# Reading the interface between a nanobody and a Neisseria periplasmic protein

The starting design is a nanobody that lays its CDR1 and CDR3 loops across a largely helical face of a periplasmic protein from Neisseria. All structures and binding effects described here are predictions, and none has been measured.

Target sequence: MKTRTAAIVLAAVLTAPAFAAEPAQTAETTQASEAATTFCKLSATIAHDAVLARLNGEKREQAEKRLLKRFMPAAKHVKAREMVQETVTRLTGSIYQSKLNPNLEKSDYKYIAEEVGKGEFQLCMEAAMSN

Starting design: QVQLVESGGGVVQPGRSLRLSCAASGFPFRVFVMGWYRQAPGKQRELVARIFSGGGKRNYADSVKGRFTISRDNSKNTMYLQMNSLKPEDTAVYYCAAKITYYISSEYPYWGQGTQVTVSS

Backbone model:
Amino acid sequence: MKTRTAAIVLAAVLTAPAFAAEPAQTAETTQASEAATTFCKLSATIAHDAVLARLNGEKREQAEKRLLKRFMPAAKHVKAREMVQETVTRLTGSIYQSKLNPNLEKSDYKYIAEEVGKGEFQLCMEAAMSN
Amino acid sequence: QVQLVESGGGVVQPGRSLRLSCAASGFPFRVFVMGWYRQAPGKQRELVARIFSGGGKRNYADSVKGRFTISRDNSKNTMYLQMNSLKPEDTAVYYCAAKITYYISSEYPYWGQGTQVTVSS
Repeated sequence: MKTRTAAIVLAAVLTAPAFAAEPAQTAETTQASEAATTFCKLSATIAHDAVLARLNGEKREQAEKRLLKRFMPAAKHVKAREMVQETVTRLTGSIYQSKLNPNLEKSDYKYIAEEVGKGEFQLCMEAAMSN
Repeated sequence: QVQLVESGGGVVQPGRSLRLSCAASGFPFRVFVMGWYRQAPGKQRELVARIFSGGGKRNYADSVKGRFTISRDNSKNTMYLQMNSLKPEDTAVYYCAAKITYYISSEYPYWGQGTQVTVSS
């Protein structure tokens, strides 16, 4: 299962190292943890917004374009841009494969999106910490 | 915060029945996919049955098809597992699991503490 290898690389590319701040820990471990957290917050936000787009009836292609426009500027290198593209494609693909549940109410939308975002953050961090 | 509490386990003779319950709280129950997993000593945890938030779709492990029935009552925030024709190989700790609809992974983020089912003479 190699679902999150790209996430680690993107996180390292997207963030400036925060390196001198933690002398009681290894600098490498602290930087990797901070980079993973930064990327996984981005991934969680993408998942959150993709679910809301799905629930609000936005077409997959429109949601992908909007998410890329919002998050691609943070990707400074080719590898980082490829990772953002892969993440948007993967998350919208997963979310848009499911059929809409006709019994959902608009009051459920925020809760669903928040839980999907939290779940993606946790999965992303678990992959980053285990390789 | 999501909480899942299993009940209804016990010791029974082969061929008998048990009904497990999973009481859920801390979330809008109707939007969750619910599942029963079990783990026998020395074995990996395995899916027994799953019931989707839309209400109609259910899946079963081959080893329990025709003997076990999963159901849910959204008005009581409770999922059930009716276990008929129990066999010694059904002996395990049974766990309730939950994940939100549209969850990205097949793995479940929320788990109960488990209830023991022992089938022996």

Numbering runs sequentially along each chain, not by an antibody scheme. In CDR1, Pro28, Val31 and Phe32 gather around target Tyr111, while Arg30 forms salt bridges with target Glu105 and Asp108. In CDR3, Ile100 lies against target Tyr111, Ile112 and Glu115, Tyr102 reaches a neighbouring target loop, and Tyr110 hydrogen-bonds to target Glu115.

Every replacement is in the binder. Each variant is made from, and compared with, the best design so far.

## CDR1 and CDR3 along the helical face

What follows from changing valine 31 to isoleucine and tyrosine 102 to threonine?

Prediction: The modelled interaction gets weaker. Tyr102 touches target Leu55, Ser98 and Leu100 and hydrogen-bonds to that loop's backbone, which threonine is probably too short to do. The variant has no reliable pose, so this is inference, and the starting design is kept.

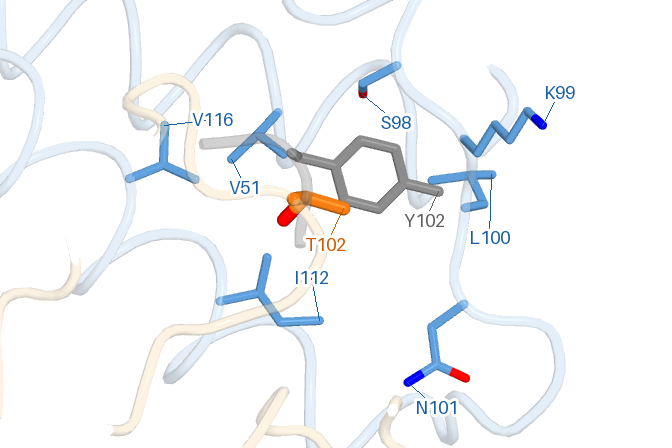
Tyrosine 102 to threonine, with the old side chain gray, the new one orange, and target residues including Ser98, Lys99 and Leu100 blue. Only one of the repeated predictions is pictured each time, with dashes for its possible hydrogen bonds; the discussion ignores those that don't recur across predictions.

How about phenylalanine 32 to serine with glutamate 107 to aspartate?

Prediction: The pair is expected to hurt badly, and its placement is uncertain. Serine removes the ring that meets target Tyr111, while aspartate retains the negative charge that sat near target Glu126.

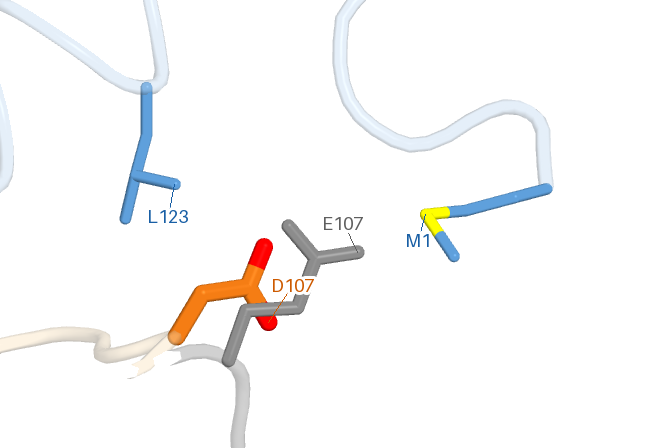
Glutamate 107 to aspartate, overlaid on the earlier pose, with target Met1 and Leu123.

What if proline 28 goes to isoleucine and tyrosine 110 to valine?

Prediction: This variant is predicted to bind far more weakly, with no dependable pose. Valine lacks the hydroxyl to reach target Glu115, and losing proline may loosen CDR1 beside target Tyr111.

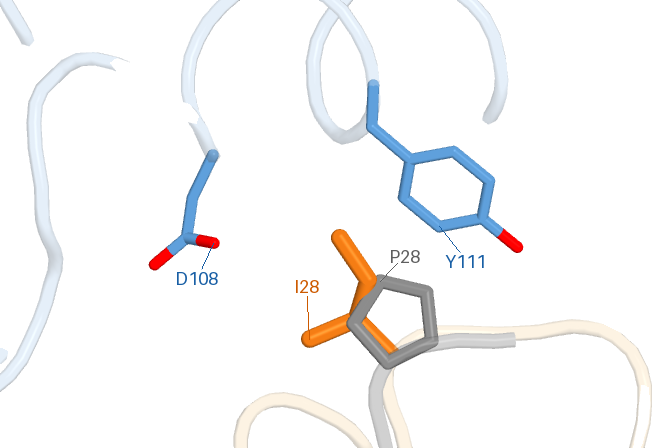
Proline 28 to isoleucine, overlaid on the earlier pose, with target Asp108 and Tyr111.

How does the design respond to isoleucine 100 to arginine plus tyrosine 102 to threonine?

Prediction: The combination is predicted to be strongly deleterious. Its contacts are uncertain, but arginine brings a long, charged chain where isoleucine met target Tyr111 and Ile112, plausibly compounding the loss of tyrosine.

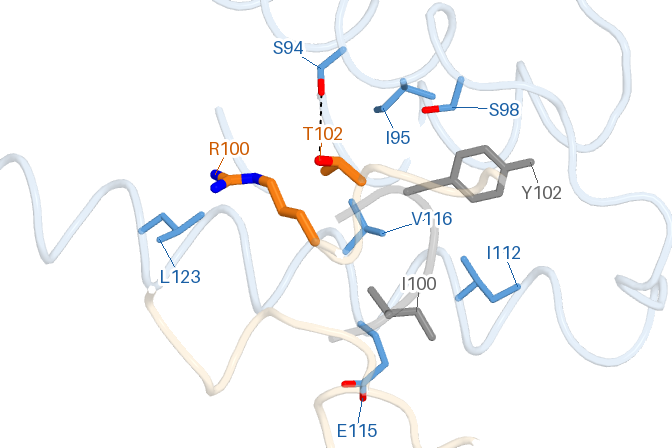
Tyrosine 102 to threonine and isoleucine 100 to arginine, with target Ser98, Ile112, Glu115 and Val116.

What is the effect of phenylalanine 32 to tyrosine and tyrosine 110 to isoleucine?

Prediction: Modelled binding falls sharply, leaving no trustworthy pose. Isoleucine's side chain cannot hydrogen-bond to target Glu115. Whether the added hydroxyl at binder position 32 also disturbs target Tyr111 is unresolved.

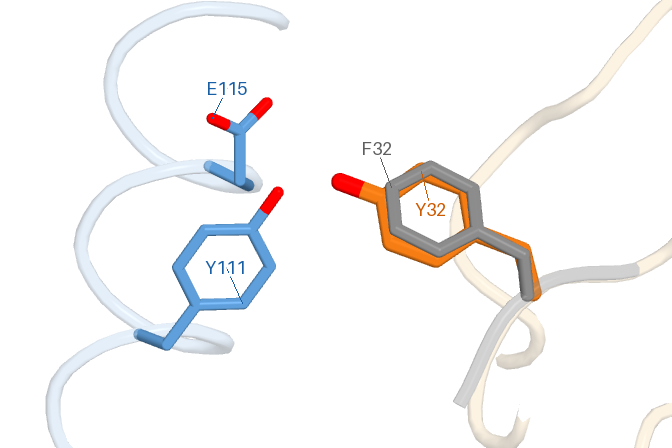
Phenylalanine 32 to tyrosine, overlaid on the earlier pose, with target Tyr111 and Glu115.

What comes of arginine 30 to histidine, valine 31 to tyrosine and isoleucine 104 to tryptophan?

Prediction: Together they are predicted to impair binding severely, and the binder cannot be placed reliably. Mostly uncharged histidine is a poor salt-bridge partner. The larger rings may also crowd sites where compact side chains met target Ile112 and Val116.

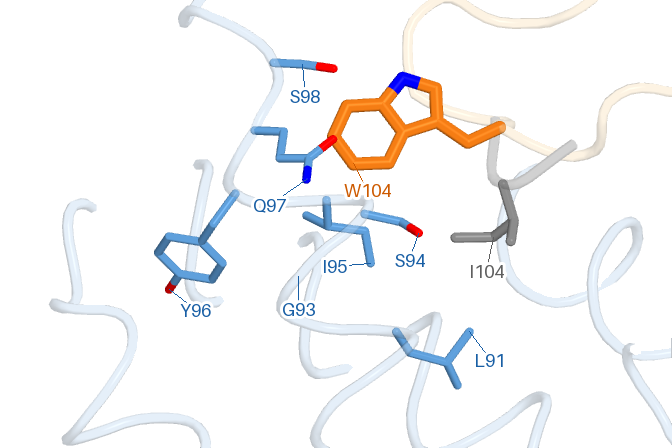
Isoleucine 104 to tryptophan, overlaid on the earlier pose, with target Leu91, Ser94 and Ile95.

Does it matter if isoleucine 100 goes to leucine and threonine 101 to serine?

Prediction: These replacements are expected to hurt. Both original residues branch next to the backbone and touch target Ile112. Their shape may matter, though no firm pose confirms it.

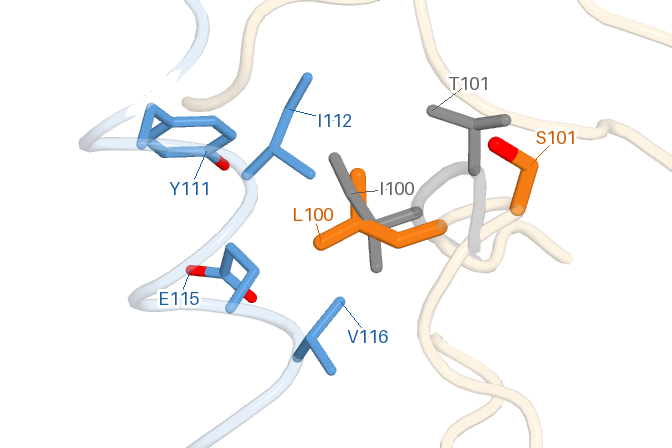
Isoleucine 100 to leucine and threonine 101 to serine, overlaid on the earlier pose, with target Tyr111, Ile112, Glu115 and Val116.

How do arginine 30 to leucine, isoleucine 100 to methionine and tyrosine 103 to threonine fare?

Prediction: The modelled interaction gets much weaker and its geometry uncertain. Leucine cannot form salt bridges with target Glu105 or Asp108, and flexible methionine may fit less snugly than isoleucine. The ring against target Gly119 also goes, with unknown effect.

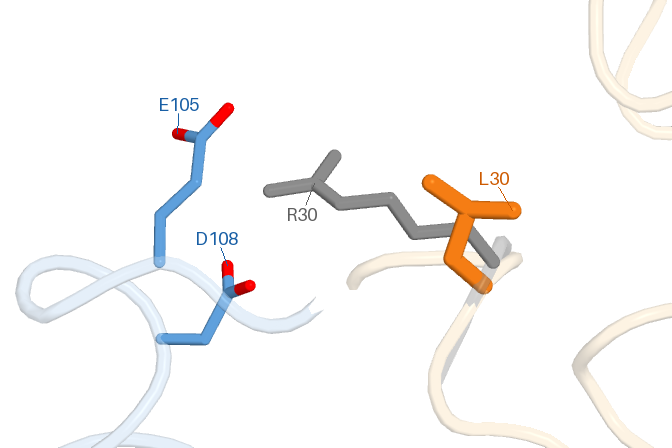
Arginine 30 to leucine, overlaid on the earlier pose, with target Glu105 and Asp108.

What happens with tyrosine 102 to tryptophan and tyrosine 110 to histidine?

Prediction: Weaker binding is predicted, without a settled pose. Both positions stay aromatic, but the new rings may not preserve the hydrogen bonds to the target's loop backbone and Glu115.

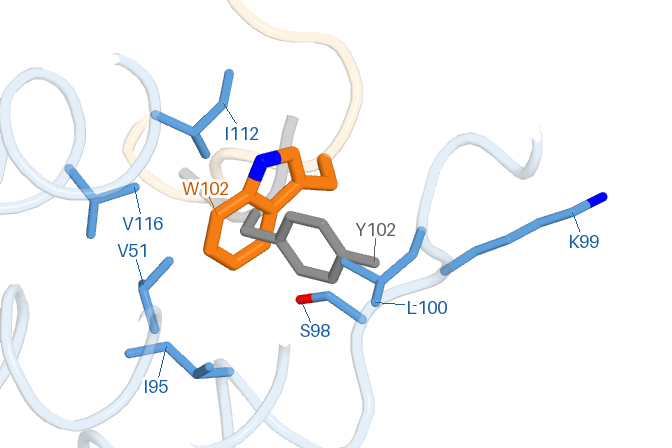
Tyrosine 102 to tryptophan, with target Ile95, Ser98, Lys99 and Leu100.

## CDR1 and the CDR2 edge

What do proline 28 to threonine, valine 33 to leucine and glycine 54 to serine do?

Prediction: The set is predicted to be deleterious, and no clear pose emerges. Pro28 rests on target Tyr111, whereas Val33 has no steady contact and Gly54 only grazes target Asn101. Either lost proline packing or altered loop shape could be responsible.

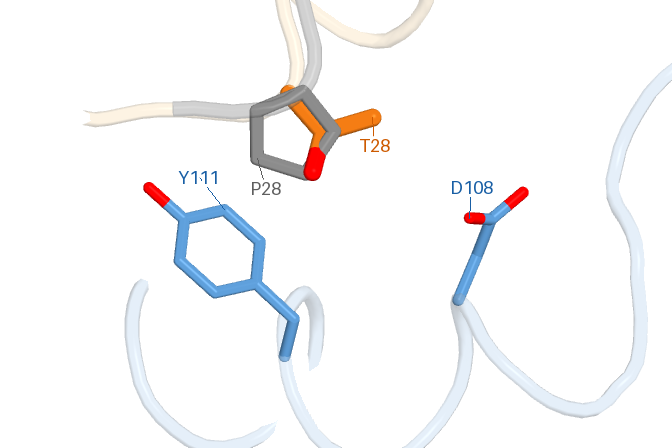
Proline 28 to threonine, overlaid on the earlier pose, with target Asp108 and Tyr111.

And phenylalanine 32 to threonine with glycine 54 to asparagine?

Prediction: This pair is expected to hurt greatly, so the starting design remains the best so far. Losing the ring against target Tyr111 is a plausible cause, but the new contacts are uncertain and asparagine may contribute.

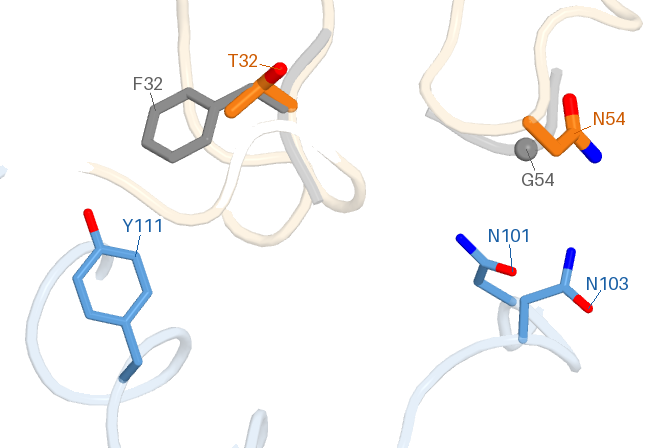
Glycine 54 to asparagine and phenylalanine 32 to threonine, overlaid on the earlier pose, with target Asn101, Asn103 and Tyr111.

## The CDR3 flank and the patch around target Tyr111

What results from tyrosine 103 to alanine and glutamate 107 to methionine?

Prediction: The variant is predicted to bind more tightly and becomes the best design so far. Tyr103 lay against target Gly119, while Ala103 just brushes target Val116. Met107 makes slight contact with target Glu126, without glutamate's like charge. Relief of crowding or repulsion could explain the gain, but neither replacement is isolated.

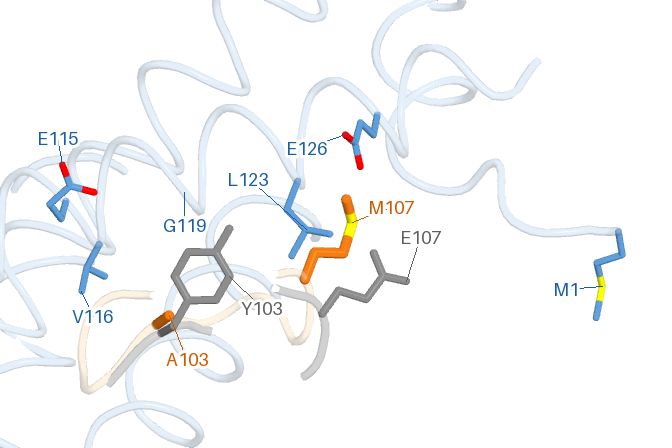
Tyrosine 103 to alanine and glutamate 107 to methionine, with target Val116, Gly119, Leu123 and Glu126.

How about proline 28 to alanine and phenylalanine 32 to glycine?

Prediction: Computed binding is far weaker, with no reliable placement. Both original side chains touch target Tyr111, so trimming them probably strips away much of its cover.

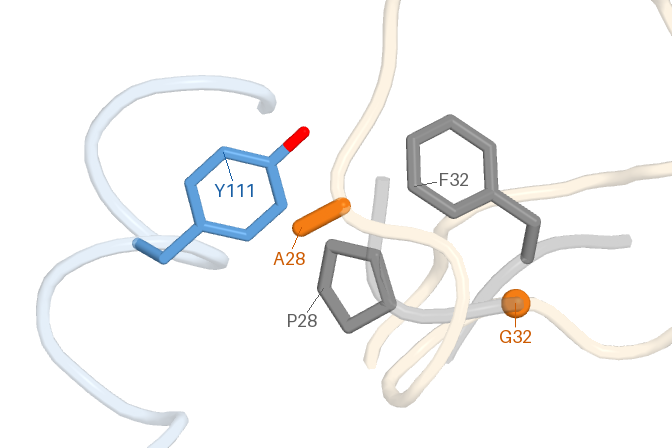
Proline 28 to alanine and phenylalanine 32 to glycine, with target Tyr111.

What if valine 31 goes to isoleucine, isoleucine 104 to tyrosine and serine 105 to arginine?

Prediction: The three are predicted to impair binding greatly. Tyr104 keeps the contacts Ile104 now makes with target Leu91 and Ile95, adding target Ser94, Val116 and a hydrogen bond to Glu120. Arg105 still touches target Leu123, and it and Arg30 gain hydrogen bonds to the target backbone.

However, binder position 31 loses target Tyr111, Ile100 loses target Val116, Thr101 loses target Ile112, and Tyr102 loses target Leu55. The larger side chains seem to gain hydrogen bonds at the cost of more valuable packing.

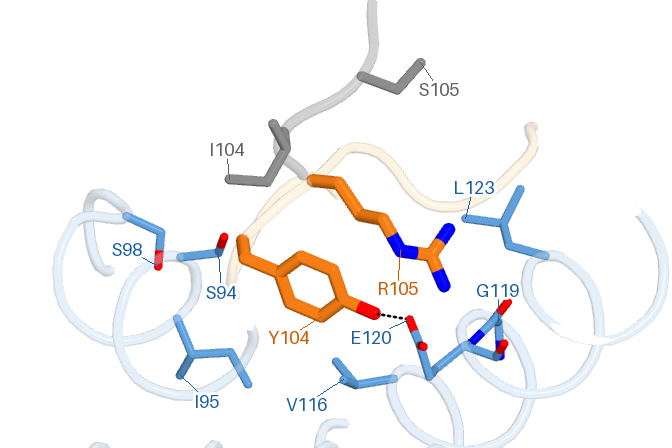
Isoleucine 104 to tyrosine and serine 105 to arginine, with the old binder overlaid on the new pose beside target Ile95, Gly119, Glu120 and Leu123.

How do arginine 30 to glycine, isoleucine 100 to arginine and serine 105 to aspartate affect binding?

Prediction: A large loss is expected, and the pose is unresolved. The arginine that pairs with target Glu105 and Asp108 disappears, while the new charges probably suit nonpolar target Ile112, Val116 and Leu123 poorly.

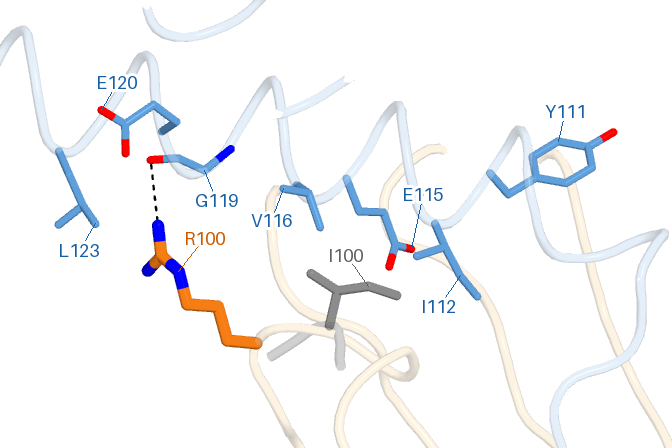
Isoleucine 100 to arginine, with target Tyr111, Ile112, Glu115 and Val116.

## The target loop and its neighbouring helices

What follows from glycine 54 to valine, methionine 107 to glutamate and proline 109 to glutamine?

Prediction: The modelled interaction gets stronger, and all three replacements are carried forward. Where glycine only grazed the loop, Val54 rests against target Asn103 and makes a backbone hydrogen bond to target Asn101. Gln109 trades proline's faint contact with target Gln122 for a hydrogen bond to target Glu115. The restored Glu107 has no steady contact, so the other two are likelier contributors, though neither is tested alone.

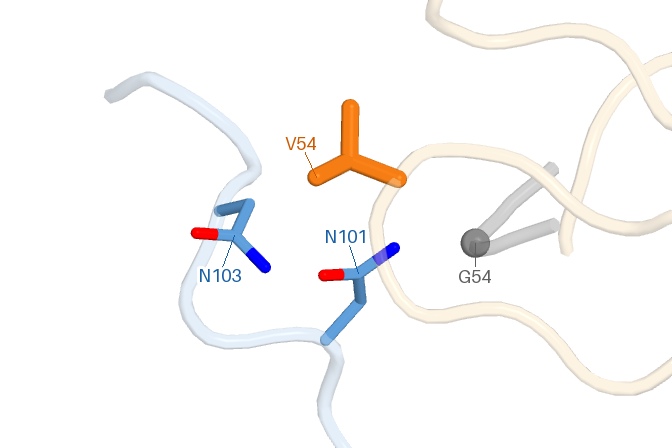
Glycine 54 to valine, with target Asn101 and Asn103.

What about lysine 57 to tyrosine, tyrosine 102 to glutamine and alanine 103 to tryptophan?

Prediction: This variant is predicted to bind much more weakly and lacks a credible pose. Glutamine gives up the ring against target Leu55 and Ser98, and tryptophan may be too bulky near target Val116. Binder Lys57 has no steady contact to lose.

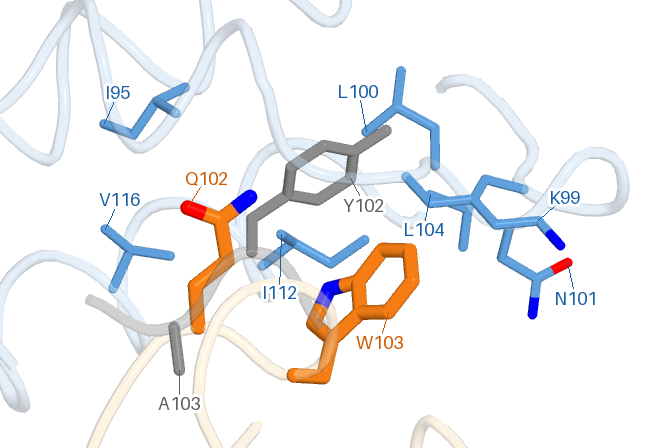
Tyrosine 102 to glutamine and alanine 103 to tryptophan, with target Lys99, Leu100, Ile112 and Val116.

What is the effect of arginine 30 to phenylalanine and serine 105 to glycine?

Prediction: The pair is predicted to be highly deleterious, with uncertain contacts. Phenylalanine cannot keep the salt bridge to target Asp108, and glycine probably gives up serine's contact with target Leu123.

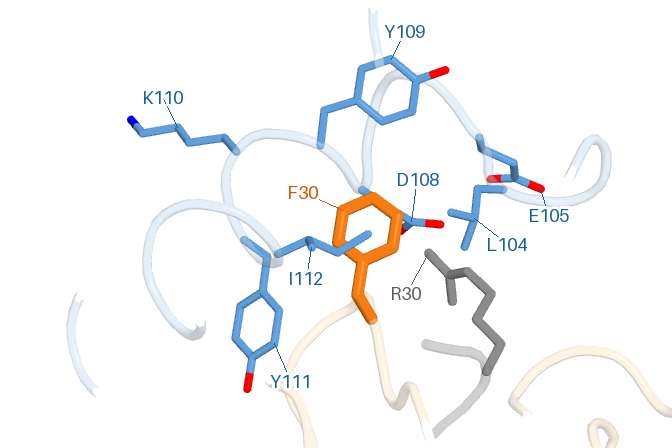
Arginine 30 to phenylalanine, overlaid on the earlier pose, with target Leu104, Glu105 and Asp108.

## What this target wants from a binder

The best design overall carries glycine 54 to valine, tyrosine 103 to alanine and proline 109 to glutamine. It is predicted to bind far more tightly than the start, through a confidently modelled interface.

Final design: QVQLVESGGGVVQPGRSLRLSCAASGFPFRVFVMGWYRQAPGKQRELVARIFSVGGKRNYADSVKGRFTISRDNSKNTMYLQMNSLKPEDTAVYYCAAKITYAISSEYQYWGQGTQVTVSS

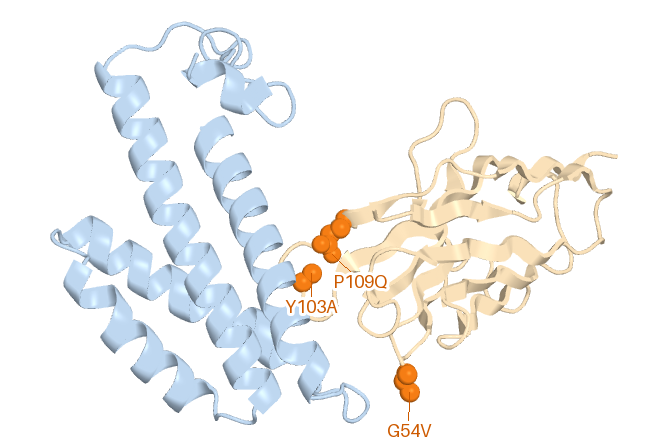
The final complex, with the target pale blue, the binder pale orange, and side chains that differ from the start as orange spheres.

Because replacements always come in groups, preferences at single positions are inferences. The predictions favor a close-fitting, mostly nonpolar core over target Tyr111 and Ile112: rigid Pro28, aromatic Phe32, and branched Val31, Ile100 and Thr101 on the binder. Binder Ile104 extends this packing to target Leu91, Ile95 and Val116, and small Ser105 meets target Leu123.

Around that core, they favor a positive Arg30 for target Asp108, the ring and hydrogen bonding of Tyr102 for the target loop, and hydrogen-bonding Gln109 and Tyr110 for target Glu115. Valine at binder position 54 and small alanine at 103 accompany the predicted gains.

The predictions argue against removing the binder's charge at 30, shrinking its ring at 32, replacing its tyrosines at 102 and 110, or putting charges at 100 and 105. They also disfavor extra bulk at 31 and 104, even when it brings new hydrogen bonds.